# A minibinder for the SUEL-type lectin domain of beta-galactosidase 15

The binder covered two exposed strand edges, one near each end of the target chain, and a neighbouring loop bearing a cysteine and a phenylalanine. The target was the SUEL-type lectin domain of *Arabidopsis thaliana* beta-galactosidase 15. All structures and binding verdicts here came from computation, not experiment.

Target sequence: VYEKNVLELSCNGKPISAIKFASFGNPGGDCGSFEKGTCEASNNAAAILTQECVGKEKCSIDVSEDKFGAAECGALAKRLAVEAIC

Starting binder: SNEQRIAIVPEGVTKKEAIETMEEMARRMEEEGNVEVVIKWELVGDIITFVFYVIDKDTGEIDSTITITIKLDPNN

Computed backbone of the complex, before any changes:
Amino acid sequence: VYEKNVLELSCNGKPISAIKFASFGNPGGDCGSFEKGTCEASNNAAAILTQECVGKEKCSIDVSEDKFGAAECGALAKRLAVEAIC
Amino acid sequence: SNEQRIAIVPEGVTKKEAIETMEEMARRMEEEGNVEVVIKWELVGDIITFVFYVIDKDTGEIDSTITITIKLDPNN
Repeated sequence: VYEKNVLELSCNGKPISAIKFASFGNPGGDCGSFEKGTCEASNNAAAILTQECVGKEKCSIDVSEDKFGAAECGALAKRLAVEAIC
Repeated sequence: SNEQRIAIVPEGVTKKEAIETMEEMARRMEEEGNVEVVIKWELVGDIITFVFYVIDKDTGEIDSTITITIKLDPNN
């Protein structure tokens, strides 16, 4: 069985209003100041999450290359960084 | 009030690294908003699931939840 990392965001009765930042790859920075890294998945993560989550109370996201496309990070650890607005 | 929600979902981390990352996420949300963030987590095998309850300090009600499920690296 293939197991994937999963993120679920819920604004508990209100729609998710925006995705201000999203990157899958090696994004840097801290909360409130994220920035894209030197490797980034081939699909636009912010656009994907905006399409799937904005306007909905809750969304569930598989954190995977199947979802976001290939991220050629070599030995660098991959991560998803998201800043959303309820 | 700040309605910003932040999530970092790492790959290839140990249990300790995952918990540290999640605690920092909670602290940053509390610093930037009028919220209290309560984290609960459960580990089953190599899968850890964190639930963040983001609580509005004025009402005491849960304003949002974030759930992060991570497959841990067994030996880092």

Binder strand 1 and its flanking loops paired backbone to backbone with the target's C-terminal edge, from Lys78 to Cys86. Strand 4 paired with the N-terminal edge at target Val6, Glu8 and Ser10, and helix 1 reached the loop at target Cys31. Each mutant was built from and compared with the running best, initially the starting binder.

## The two strand edges

E32M+D63W+T69F scored far below the start. In the binder, Thr69 had paired with target Val6, Asp63 had grazed target Cys11 and Asn12, and Glu32 in helix 1 had lacked a steady partner. The mutant could not be placed reliably on the target, so contacts did not explain the drop.

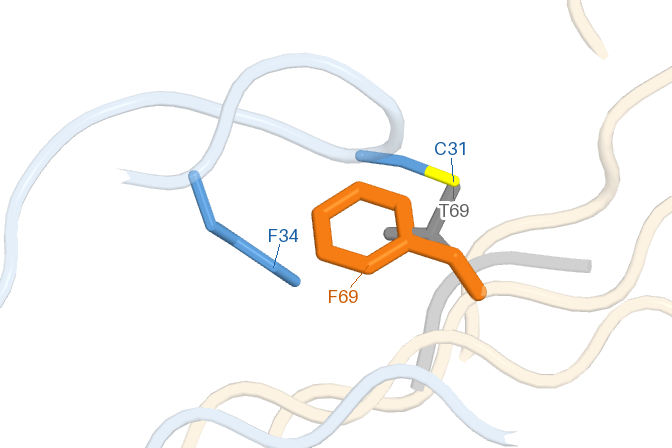
T69F near target Cys31 and Phe34, with the old binder laid onto the new pose, the old side chain gray, the new one orange and target residues blue. Only one of the repeated predictions is pictured each time, with dashes for its possible hydrogen bonds; the description keeps to bonds found in a majority of the models.

R5L+S64A+D73P was slightly superior by the score and became the running best. Binder Leu5 kept the arginine's backbone hydrogen bond to target Ala84 and added packing against Ala84 and Cys86, small nonpolar residues that plausibly suited leucine. Binder Ala64 remained marginal and Pro73 had no steady contact, though no edit was tested alone.

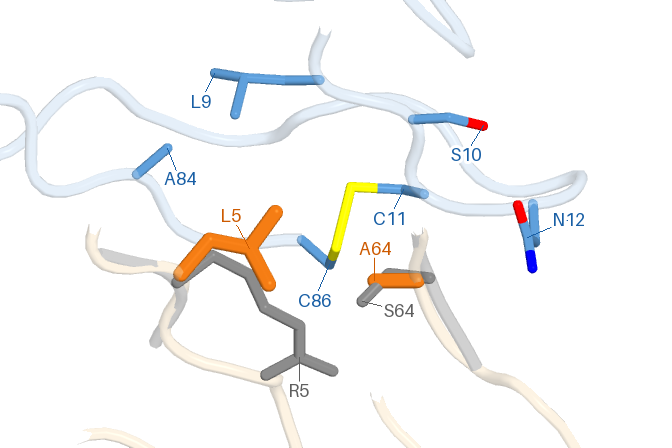
R5L+S64A with target Leu9, Ser10, Cys11, Asn12, Ala84 and Cys86.

E3Q+I6Y+K71E scored far above the running best and replaced it. Binder Glu71 kept its backbone bond to target Asn5, settled against Tyr2 and Lys4, and hydrogen-bonded to the backbone of target Glu3 and Lys4. A carboxylate can accept bonds from backbone amides, which lysine cannot. Binder Tyr6 stayed against target Cys31 and exchanged Phe34 for Gly32 and Glu83, while binder Gln3 retained only the backbone bond to target Cys86. The edits shared the credit.

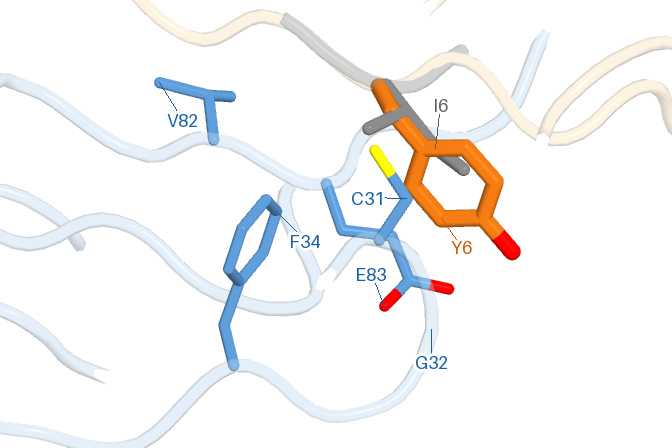
I6Y with target Cys31, Gly32, Phe34, Val82 and Glu83.

A7M+E32F+I70T was predicted to destabilize the complex greatly and was dropped. Binder Met7 reached beyond target Leu7 to Val63 and Leu80, but its backbone partner moved from Val82 to Leu80. Binder Gln3 likewise moved from target Cys86 to Ala84, suggesting that strand 1 had slipped by two residues, perhaps to fit the methionine. Packing of binder Phe32 against target Cys31 and Gly32, and a hydrogen bond from binder Thr70 to target Asn5, did not compensate.

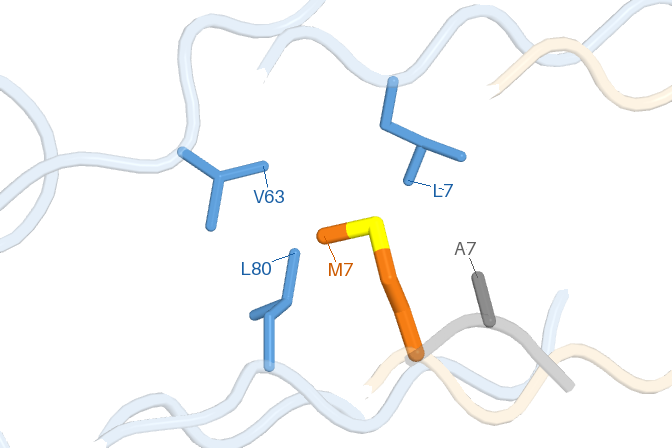
A7M with target Leu7, Val63 and Leu80, the old binder overlaid on the new pose.

## Target Glu83 and the Asp30 loop

Q3H+Q4L+E24K+P73D scored about level with the running best and was not kept. Binder Lys24 formed a salt bridge from helix 1 to target Asp30, and binder Leu4 leaned on target Glu83 instead of Ile85. Binder His3 preserved the backbone pairing, and Asp73 had no steady partner. Losses elsewhere, including the bond from binder Glu71 to target Glu3, may have offset the gains.

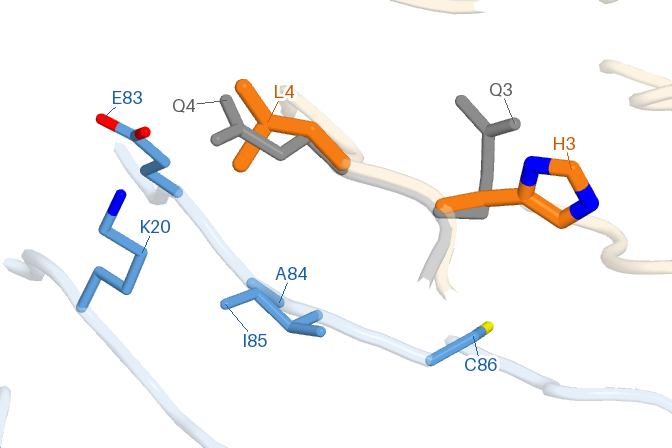
Q3H+Q4L with target Lys20, Glu83, Ala84, Ile85 and Cys86.

E24R+E32L+I70L was far inferior by the score and was set aside. Binder Glu24 had made no steady contact, while Glu32 and Ile70 had only brushed the target. No dependable pose emerged, leaving the loss unexplained.

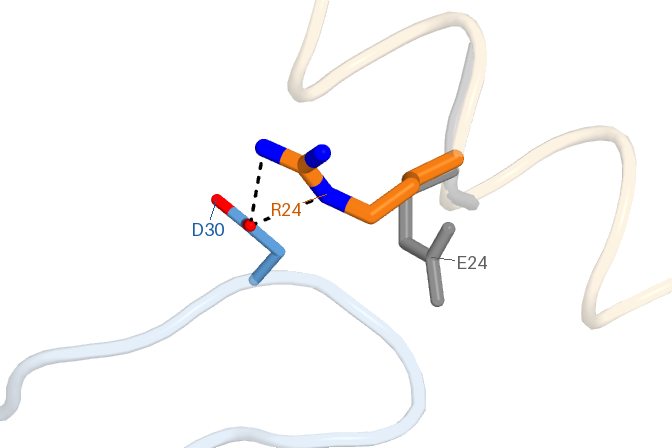
E24R with target Asp30, the old binder overlaid on the new pose.

With Q4R+E24R+I70L, the score hardly moved and the running best stood. Binder Arg4 stayed against target Ile85 and gained a salt bridge to Glu83, but binder Arg24 and Leu70 only skimmed the surface. Contacts lost elsewhere, such as binder Ile68 with target Leu7, may have cancelled the benefit.

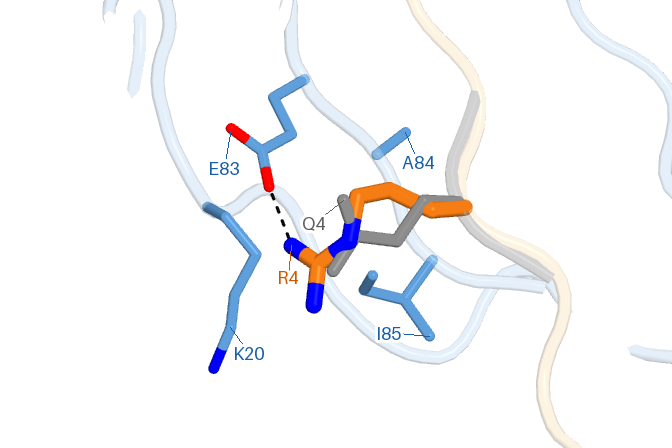
Q4R with target Lys20, Glu83, Ala84 and Ile85.

Q4R+E32L+I70L also roughly tied and was not carried forward. Binder Arg4 again bridged to target Glu83, and the leucines at binder positions 32 and 70 rested against target Cys31 and Asn5, respectively. In exchange, binder Asn2 and Leu5 lost their packing against target Ile85 and Ala84.

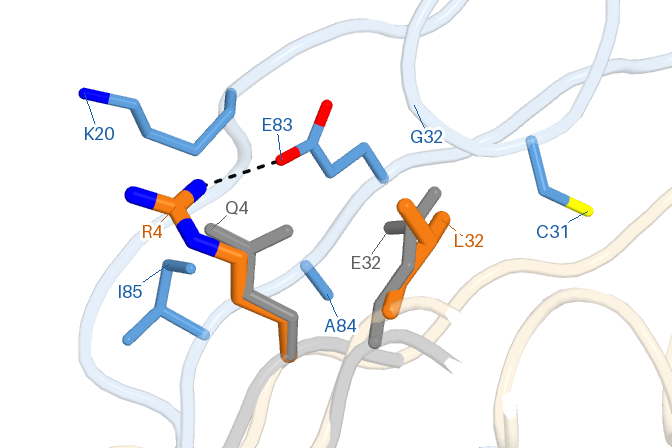
Q4R+E32L with target Cys31, Gly32, Glu83 and Ile85.

## The target's N-terminal loop

I47Q+I70Y+E71Q scored plainly below the running best and was dropped. In binder strand 3, Gln47 gave up the isoleucine's contact with target Lys4. Binder Gln71 lay against target Glu3 and kept the backbone bond to Asn5, but lost the glutamate's other hydrogen bonds and its packing with target Tyr2 and Lys4. Although binder Tyr70 met target Asn5, a looser hold on this loop was a likely cost.

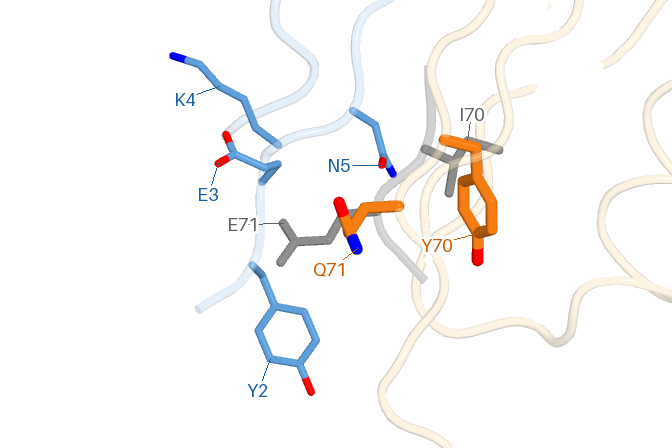
I70Y+E71Q with target Tyr2, Glu3, Lys4 and Asn5.

## Side chains along the paired strands

The mutant Q4Y+L5M+I8Y+I62R was far inferior by the score and was discarded. Binder Tyr4 added contact with target Glu83, binder Met5 reached target Leu9, and binder Arg62 kept a loop backbone bond to target Asn12. Binder position 8 left target Phe34 for Arg79, and binder Val9 lost its packing against target Leu80. Those nonpolar losses may have mattered, but no single cause was isolated.

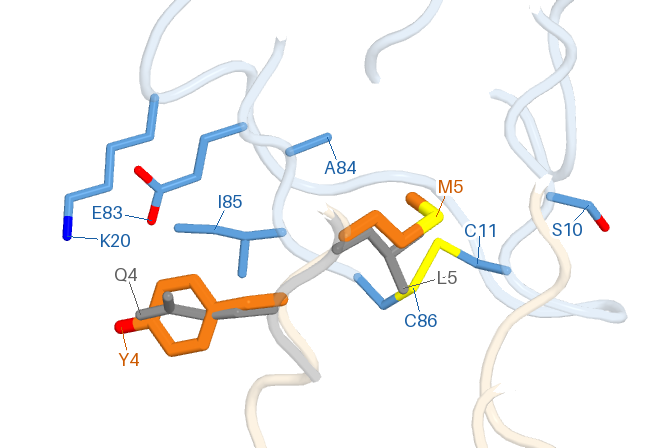
Q4Y+L5M with target Ser10, Cys11, Glu83, Ala84, Ile85 and Cys86.

L5R+I68Y+T69L was predicted to destabilize the complex severely, so the running best remained. Binder Leu5 had rested against target Ala84 and Cys86, binder Ile68 against target Leu7, and binder Thr69 had paired with target Val6. Added charge or bulk may have disturbed these sites, but the pose was too uncertain to tell, and the starting binder had accommodated Arg5.

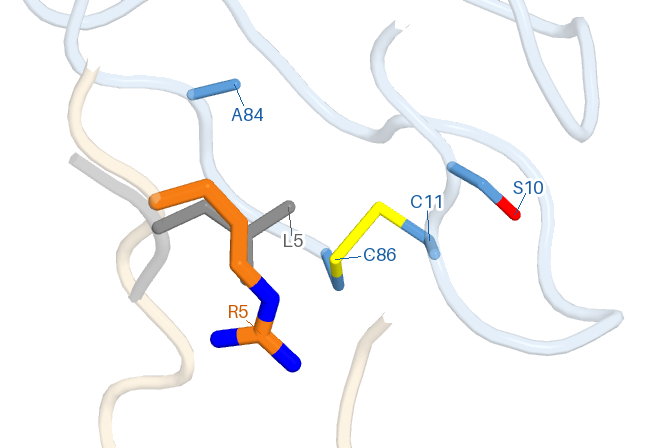
L5R with target Ser10, Cys11, Ala84 and Cys86.

Q4Y+L5I+T69L left the score essentially unchanged and was not adopted. Binder Tyr4 covered target Glu83 and Ile85, while binder Ile5 held target Ala84 but lost Cys86. Binder Leu69 kept its pairing with target Val6 and added side-chain contact there. Its tolerance here suggested that T69L alone had not caused the previous drop.

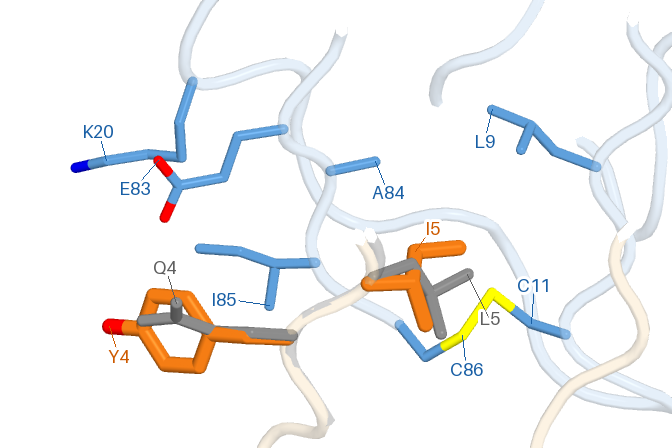
Q4Y+L5I with target Leu9, Cys11, Glu83, Ala84, Ile85 and Cys86.

Q4N+V9S+E32S scored far below the running best and went no further. Binder Ser9 kept its backbone pairing and contact with target Val63, and hydrogen-bonded to target Asn5, but lost the valine's packing against target Leu80. A small polar group probably suited this greasy patch poorly. Binder Asn4 bonded to target Glu83 and binder Ser32 stayed peripheral. Binder Glu71 also lost bonds to target Glu3 and Asn5, so the cause remained uncertain.

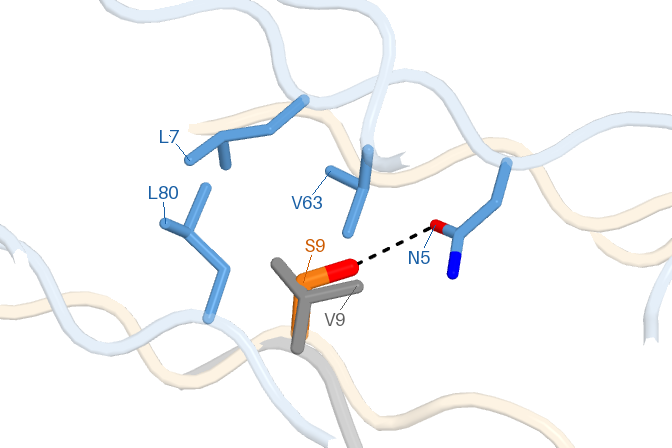
V9S with target Asn5, Leu7, Val63 and Leu80.

## Binder helix 1 and strand 1

Q4R+E24R+E32L+I70L was predicted to stabilize the complex slightly and became the running best. Binder Arg4 and Arg24 formed salt bridges with target Glu83 and Asp30, respectively. Binder Leu32 lay against target Cys31, and binder Leu70 remained marginal. The same set had scored far below the previous running best without Q4R, and about level without either E24R or E32L. The gain therefore appeared to depend on the combination, with Arg4 especially important in this background.

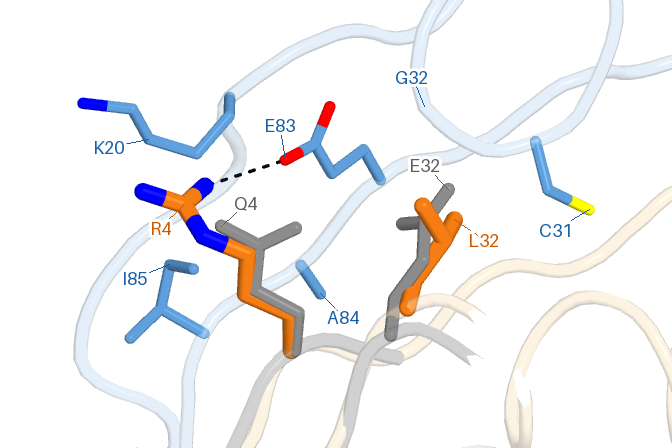
Q4R+E32L with target Lys20, Cys31, Gly32, Glu83, Ala84 and Ile85.

## The whole interface

That mutant was the best overall, scoring far above the start with a confidently predicted interface. Relative to the start, it carried E3Q+Q4R+R5L+I6Y+E24R+E32L+S64A+I70L+K71E+D73P.

Final binder: SNQRLYAIVPEGVTKKEAIETMERMARRMEELGNVEVVIKWELVGDIITFVFYVIDKDTGEIDATITITLELPPNN

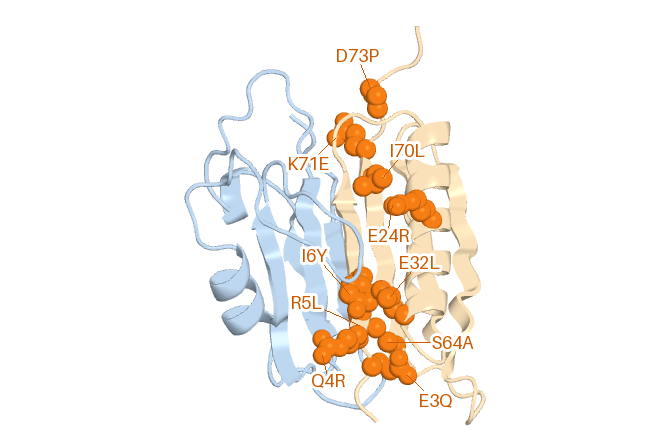
The final complex, with the target pale blue, the binder pale orange and side chains that differ from the start as orange spheres.

The predictions favored backbone pairing along both target edges, through binder positions 3, 5, 7, 9 and 11 on one side and 65, 67 and 69 on the other. Aliphatic side chains lined these strands: Leu5, a small Ala7, Ile8, Val9, Ile66 and Ile68. The largest predicted gain came with binder Tyr6 beside target Cys31 and binder Glu71 at the target's N-terminal loop, introduced together with Gln3. Arginines at binder positions 4 and 24, facing target acids, added a little when combined with Leu32 and Leu70.

The predictions disfavored mutants with more bulk at binder position 7, tyrosine at 8 or 68, serine at 9, or glutamines at 47 and 71. Each of these came with other edits, so they stand as cautions about likely causes.